# Substitutions in a helical minibinder against Actinoplanes EspC

Target, the excreted virulence factor EspC from Actinoplanes (possibly a single domain of it): MDDMTSIDALEVRAMGQAVDGVGERLVAVAGEIRTWEYEGRGAVEGAVMCDVMLAVTARAWEVTVDGLGQLVREFGHDLRTAAGDFVAVDQDIAERVRGVGKPWE

Starting minibinder, 87 residues: MSLIEKILEGADDSPDFREKAARILLIEDEYDEVMEQIEGFKEGIRNGNGSPDLLEDVEEAEREIKKEYQEFIDILKRRKKKLEEAA

The two are predicted to dock like this:
């Protein structure tokens, strides 16, 4: 009886979904950083160098956080894929142990 | 020496199985890469390149990722034990 195998696969899939959600939140944080530049632009009349420094700082953090978020999303995706692979590997081993061939076709 | 490699040790040598096993093994490498990038990010903030609020967001993400990865490892350990019992 492999009820544990089905439950384990569902748990691994849920873990991948949770990690994907973390990645989505990090991407959203990057979007918030992007608004620093947009909302701060021209806030001080004639302060062009302040605007430039704000844009450079925000852009660097935006790129870094977005990249991390994308990496985390890839990790979550591969974790979900592993859940299916894990089940397939376990089923193949079980079939060999029981000596049951597919009676088919 | 990887824990995941030990769990998959002695498995079927078919091309399809090897492909599936390889994808599972990538999970450990990807986790290490994620953790490495998180550490680099925190170091950048420590050097005065970011805000404390951003650090807190990343640290929360780090904690959640570590939690999920540990649960994944715990599941692999349970499966190894069950496979050893079935053998």
């Amino acid at each position: 009886m492999d009820d544990m195998t089905s439950i384990d696969a569902l748990e691994v899939r849920a873990m991948g979904q949770a990690v994907d959600g973390v990645g989505e939140r990090l991407v959203a944080v990057a979007g918030e950083i992007r608004t620093w530049e947009y909302e701060g632009r021209g806030a001080v009349e004639g302060a062009v160098m302040c605007d430039v420094m704000l844009a450079v700082t925000a852009r660097a953090w935006e790129v870094t956080v977005d990249g991390l978020g994308q990496l985390v999303r890839e990790f979550g995706h591969d974790l979900r894929t592993a859940a299916g692979d894990f089940v397939a590997v376990d089923q193949d081993i079980a079939e060999r142990v029981r000596g049951v061939g597919k009676p088919w076709e | 020496m990887s824990l995941i490699e030990k769990i998959l040790e002695g498995a079927d040598d078919s091309p399809d199985f090897r492909e599936k096993a390889a994808r599972i093994l990538l999970i450990e490498d990807e986790y290490d890469e994620v953790m490495e990038q998180i550490e680099g990010f925190k170091e950048g903030i420590r050097n005065g390149n970011g805000s404390p609020d951003l650090l807190e967001d990343v640290e929360e993400a780090e904690r959640e990722i570590k939690k999920e990865y540990q649960e994944f490892i715990d599941i692999l350990k349970r499966r190894k034990k069950k496979l050893e019992e079935a053998a």

The site ran along the target's helices, from a hydrophobic patch around W61, past L71, F75 and L79, to F86 and V89. The acidic target residues D8, E11, D78, D85 and D90 lay alongside. The binder covered this surface with helices 2 and 3 and the loop between them. All structures and binding effects described here were inferred by computation, not observed in experiments.

## 1. R23H/D57W

R23H/D57W was predicted to be neutral, and the starting design was kept. In binder helix 2, R23 had formed a salt bridge with target D85, which histidine hardly reached. In helix 3, tryptophan rested against target V29, which D57 had only grazed. The loss and the gain may have cancelled, or both may have been minor.

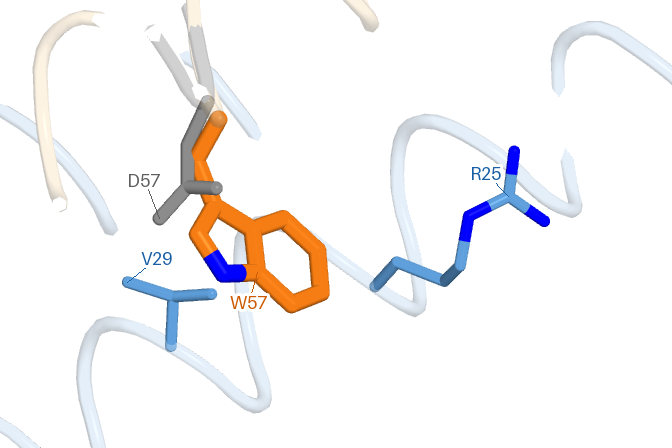
D57W near target R25 and V29, with the old side chain in gray, the new one in orange and target residues in blue. Each close-up shows one of several predicted models, with close polar atoms joined by dashes; the text goes by what most predictions agree on, which may be fewer bonds.

## 2. K20S

With K20S in helix 2, the candidate was predicted to bind more tightly and became the best design so far. Lysine had lain across target D85, A88 and V89, whereas serine touched only D85. Binder R23 now also packed against D85, so shortening residue 20 may have let the arginine settle closer to its salt-bridge partner.

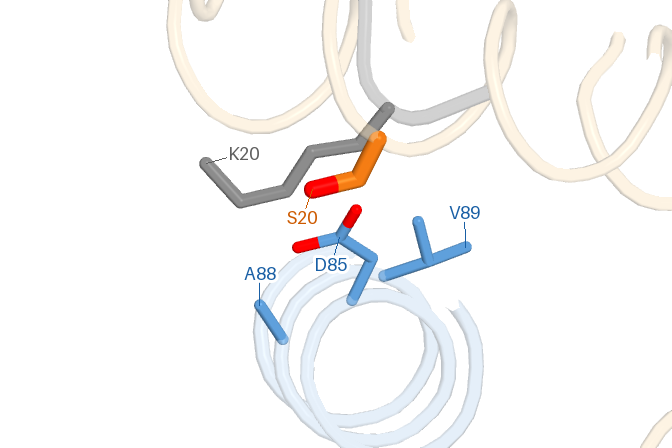
K20S with target D85, A88 and V89.

## 3. L26G/L76F

L26G/L76F was expected to reduce affinity relative to the K20S design and was discarded. Binder position 26 had no consistent target contact before or after, and position 76 met target F86 as either residue. Elsewhere, binder E30 gained contact with target F75, while binder E33 left target L71. The contacts offered no clear explanation, although glycine may have destabilized helix 2.

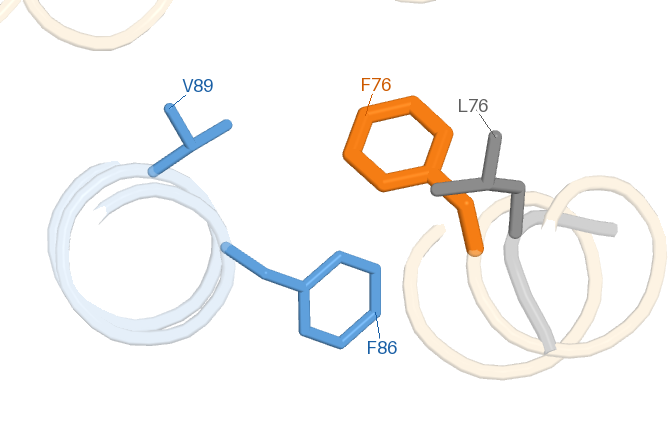
L76F with target F86 and V89.

## 4. F17R

F17R left predicted affinity essentially unchanged and was not retained. The phenylalanine, early in helix 2, had contacted target V89 and I93, whereas arginine lay against target D92. Binder E30 also picked up target F75. An aromatic ring at position 17 therefore appeared dispensable.

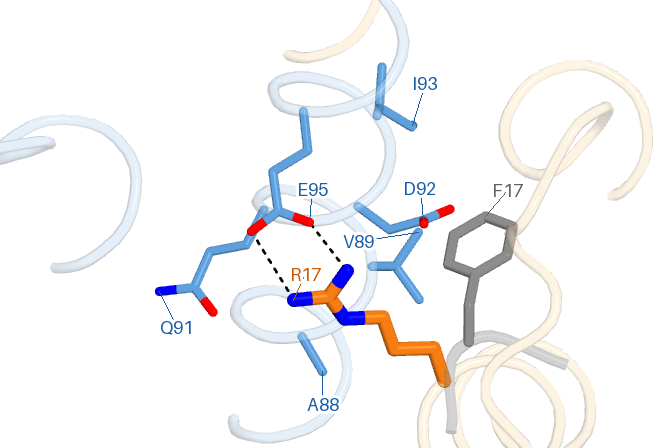
F17R with nearby target residues, including V89, D92 and I93.

## 5. F41Y/F72M

The modelled interface deteriorated with F41Y/F72M, and the pair was dropped. Tyrosine in helix 2 kept the contacts of F41 with target W61, T64 and V65. Methionine in helix 3 held target L79 but exchanged V12 for F86, which binder I75 no longer touched. Either a hydroxyl in a largely nonpolar patch or the loss of a rigid ring at position 72 could have been responsible.

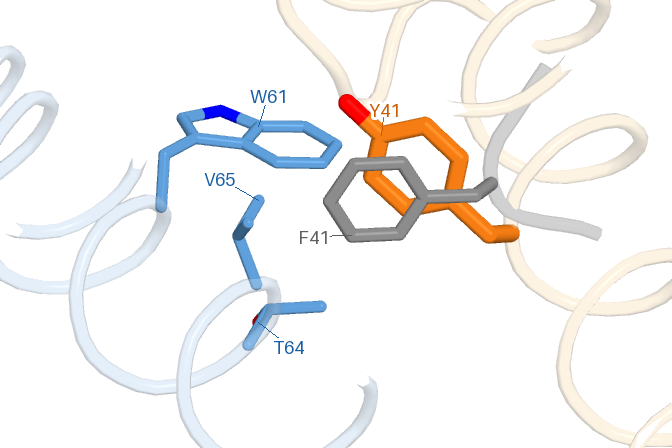
F41Y with target W61, T64 and V65.

## 6. Y31L

Y31L was predicted to be strongly deleterious, leaving the K20S design in place. The tyrosine had sat against target F75, midway along binder helix 2. With leucine, the binder could not be placed reliably on the target, so no new contacts could be assigned. The ring may have anchored the centre of the interface or supported the binder's own fold.

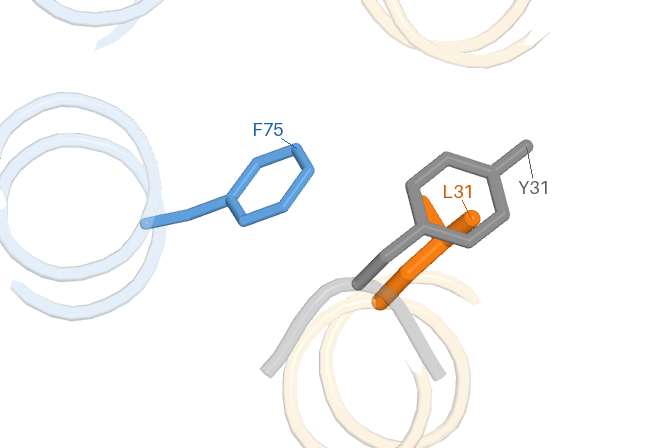
Y31L with target F75.

## 7. E30R/S51P

The E30R/S51P candidate was expected to be a much stronger binder, and both substitutions joined K20S in the best design so far. In helix 2, E30 had held a negative charge close to target D78, whereas arginine formed salt bridges with target E74 and D78. In the binder loop, S51 had only brushed target W36, while proline nestled against W36 and W61.

Turning repulsion into attraction and covering the tryptophans with a rigid, nonpolar ring were both plausible causes, but their contributions were not separated. The model also brought binder D16 against target D92 and binder E19 near target D85.

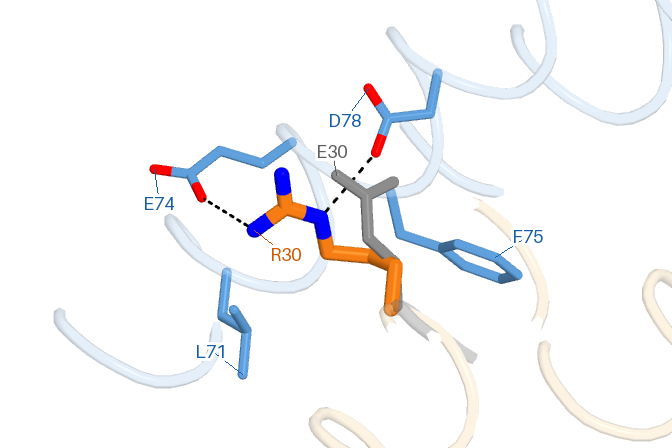
E30R with target L71, E74, F75 and D78.

## 8. E19V/L83Y

Against this updated design, E19V/L83Y was predicted to be neutral and was not kept. Valine in helix 2 removed the negative charge near target D85 but made no lasting contact of its own. Late in helix 3, tyrosine met target I93 as leucine had. A new salt bridge between binder D16 and target R96 brought no evident net benefit.

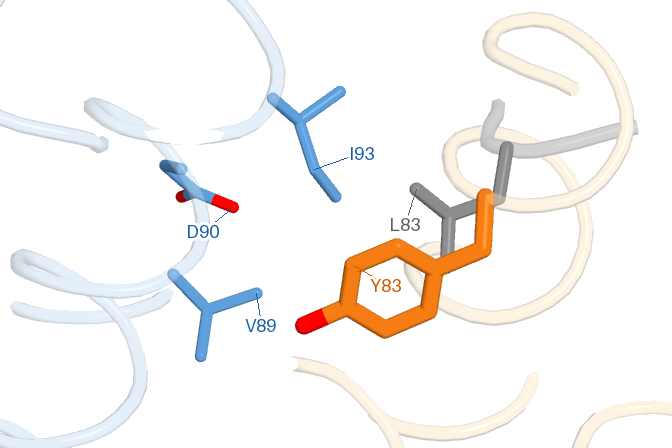
L83Y with target V89, D90 and I93.

## 9. F72E

The candidate carrying F72E was predicted to bind far more weakly and was rejected. Phenylalanine in helix 3 had packed against target V12 and L79. Glutamate left both, contacting target M15 and hydrogen bonding to the backbone of G16. That bond probably could not repay the lost hydrophobic packing and the cost of placing a charge in nonpolar surroundings.

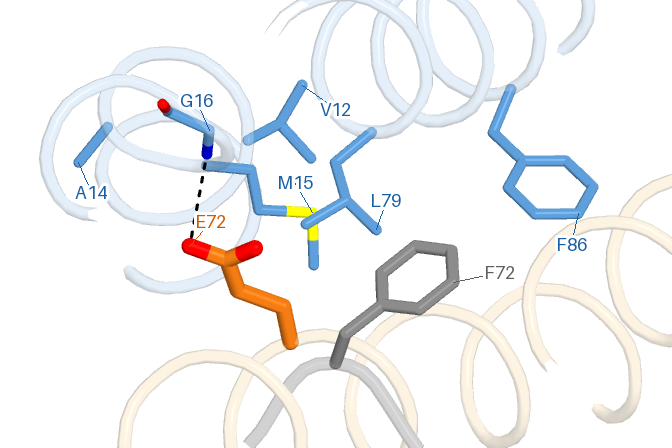
F72E with surrounding target residues, including V12, M15, G16 and L79.

## 10. F41Y/R79K

F41Y/R79K was expected to reduce affinity and was set aside. This time binder Y41 left target W61 and V65, lying against T64 and L68 and hydrogen bonding to the T64 backbone. Lysine in helix 3 preserved the salt bridges of R79 to target D8 and D90, kept F86 and added V89. F41Y had also appeared in candidate 5, which cast suspicion on the hydroxyl, but neither candidate isolated it.

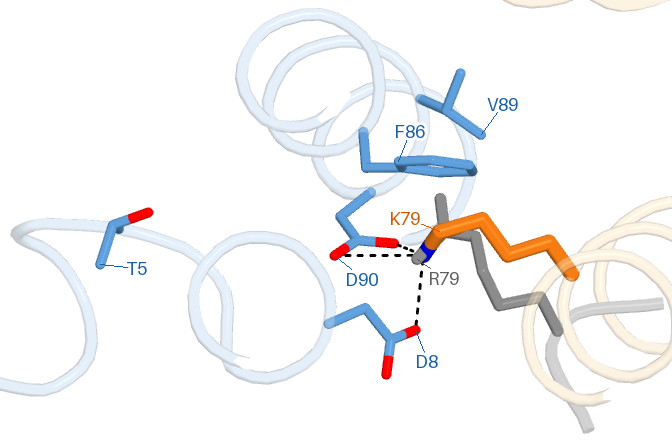
R79K with target T5, D8, F86, V89 and D90.

## 11. R23K/E68Q

A weaker binder was expected from R23K/E68Q, so neither substitution was adopted. Binder R23 had spanned target T81, A82 and D85 and formed a salt bridge with D85, whereas lysine merely rested on D85. Glutamine in helix 3 kept the contacts of E68 with target M15, A18 and V19. The contacts thus pointed toward position 23, without establishing it as the cause.

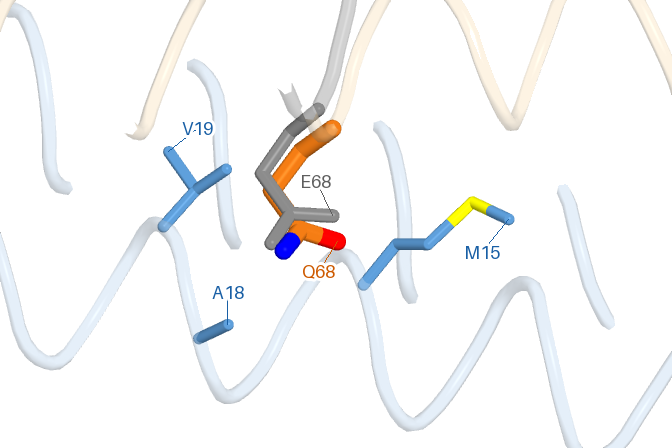
E68Q with target M15, A18 and V19.

## 12. R23N/I27A

R23N/I27A, both in helix 2, had no appreciable effect on predicted binding and was not carried forward. Asparagine maintained contact with target T81, A82 and D85, replacing the salt bridge with hydrogen bonds. Alanine kept target D78 but lost F75 and L79, while binder A22 and I24 gained backbone hydrogen bonds to target D85. This polar network may have offset the lost hydrophobic packing.

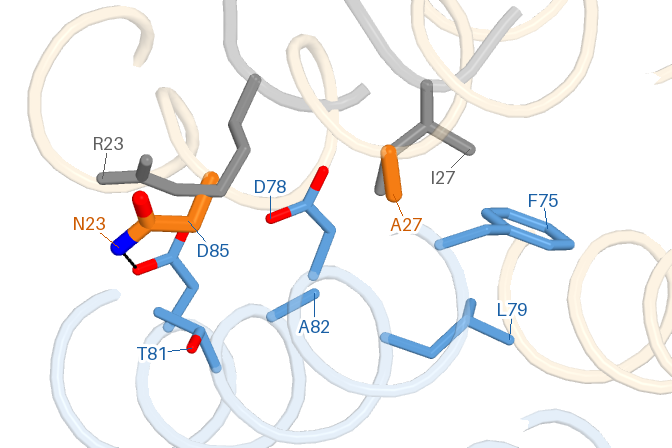
R23N/I27A with target F75, D78, L79, T81, A82 and D85.

## 13. E33M/L54D

With E33M/L54D, the modelled interface deteriorated sharply, and the candidate was discarded. Methionine in helix 2 contacted target L71 just as E33 had. In helix 3, L54 had sat among target I33, W61 and V65, whereas aspartate touched V29 and I33. Binder Q37 and F41 also lost target L71 and T64, respectively. A carboxylate in the hydrophobic patch was the likelier cause, although L54D was not tested alone.

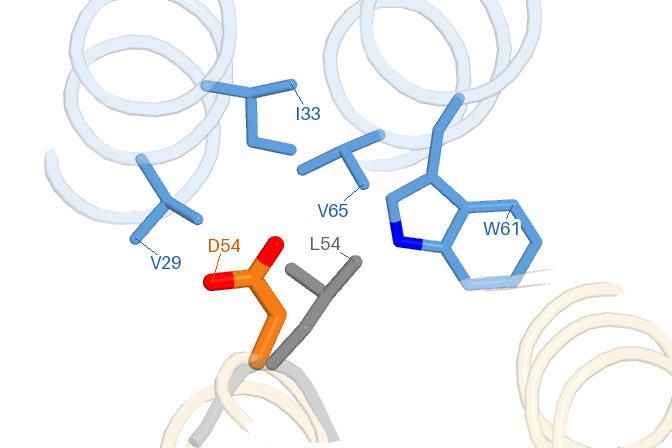
L54D with target V29, I33, W61 and V65.

## 14. D16A/E19K

D16A/E19K was expected to enhance affinity, and the pair was added to the best design so far. Early in binder helix 2, D16 and E19 had sat near the like charges of target D92 and D85. Alanine instead packed against target V89, and lysine made only marginal contact with D85. Relief of repulsion was a reasonable explanation, even though binder D12 now approached target D92, to which binder S14 gained a hydrogen bond. Removing the E19 charge had not sufficed in candidate 8, so the alanine, the added positive charge or both may have mattered.

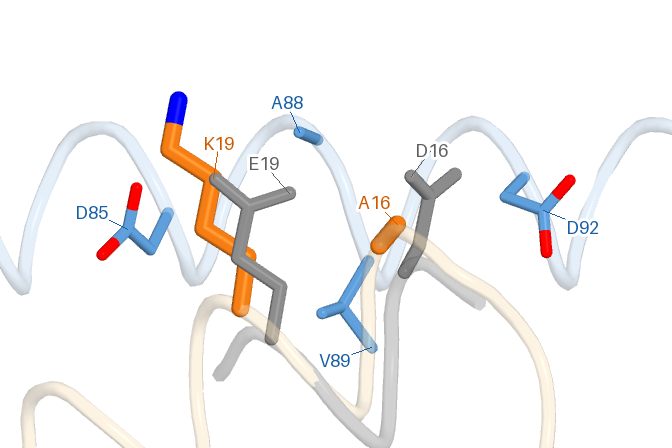
D16A/E19K with target D85, A88, V89 and D92.

## 15. E68Q/I75V

The helix 3 pair E68Q/I75V was predicted to be neutral relative to candidate 14, which was kept. Glutamine retained target A18 and V19 but lost M15, and the shorter valine retained target D8 and V12 but lost E11 and M15. The salt bridge from binder E64 to target R25 also disappeared. This part of the interface apparently tolerated some loss of contact.

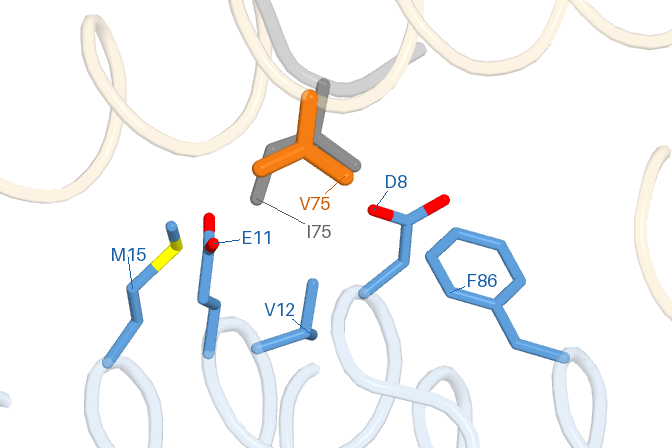
I75V with target D8, E11, V12, M15 and F86.

## 16. N49F/R79Y

N49F/R79Y was predicted to be deleterious and was not adopted. In the binder loop, phenylalanine preserved the backbone hydrogen bond to target W61 without adding packing. In helix 3, tyrosine contacted target D8, F86, V89 and D90 and hydrogen bonded to D90, but the salt bridges of R79 to D8 and D90 were gone. Losing that positive charge may have outweighed the extra packing, though a cost from N49F could not be excluded.

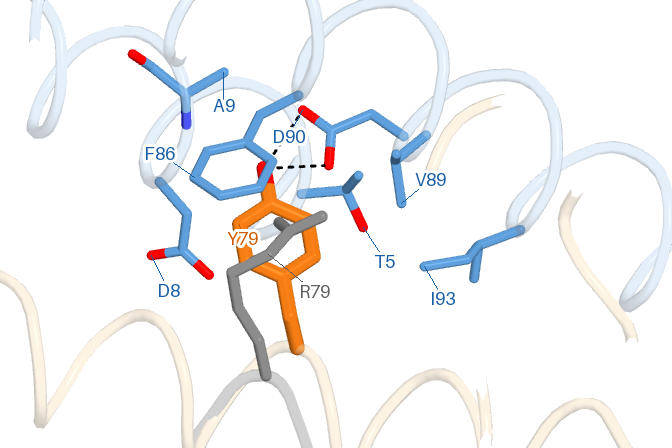
R79Y with nearby target residues, including D8, F86, V89 and D90.

## Final design and target preferences

Candidate 14 was the best overall. It carried D16A/E19K/K20S/E30R/S51P and was predicted to bind far more tightly than the starting design, with a confidently modelled interface.

Final sequence: MSLIEKILEGADDSPAFRKSAARILLIEDRYDEVMEQIEGFKEGIRNGNGPPDLLEDVEEAEREIKKEYQEFIDILKRRKKKLEEAA

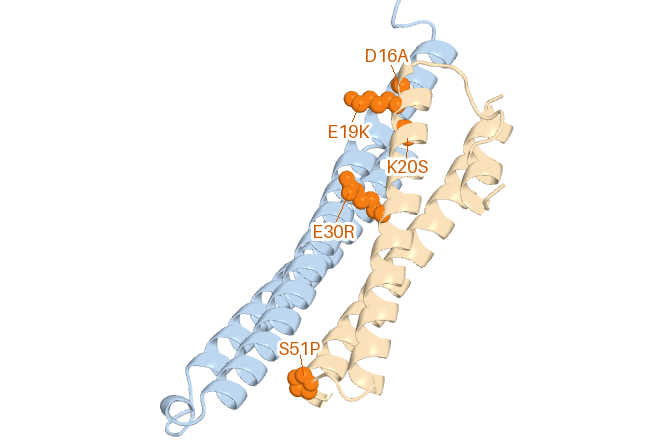
The final complex, with the target in pale blue, the binder in pale orange and side chains that differ from the start as orange spheres.

The predictions favored a binder that covered the target's long hydrophobic surface with nonpolar and aromatic side chains. Single substitutions gave the clearest support for binder Y31 against target F75 and binder F72 against target V12 and L79. Paired substitutions suggested keeping phenylalanine at binder position 41, proline at 51 and leucine at 54, all around target W61.

Along the acidic border, the predictions favored arginine at binder position 30, facing target E74 and D78, and at 79, facing target D8 and D90. Binder position 23 appeared to need a side chain that bonded to target D85 while reaching T81 and A82, as arginine and asparagine did. Small, uncharged residues suited binder positions 16 and 20, alongside lysine at 19. Of these preferences, only serine at 20 was isolated. Binder positions 17, 57, 75 and 83 tolerated the alternatives tried.

The models argued against acidic binder residues facing target D78, D85 or D92, and most strongly against carboxylates in the hydrophobic patches or replacing the ring at binder position 31 with leucine.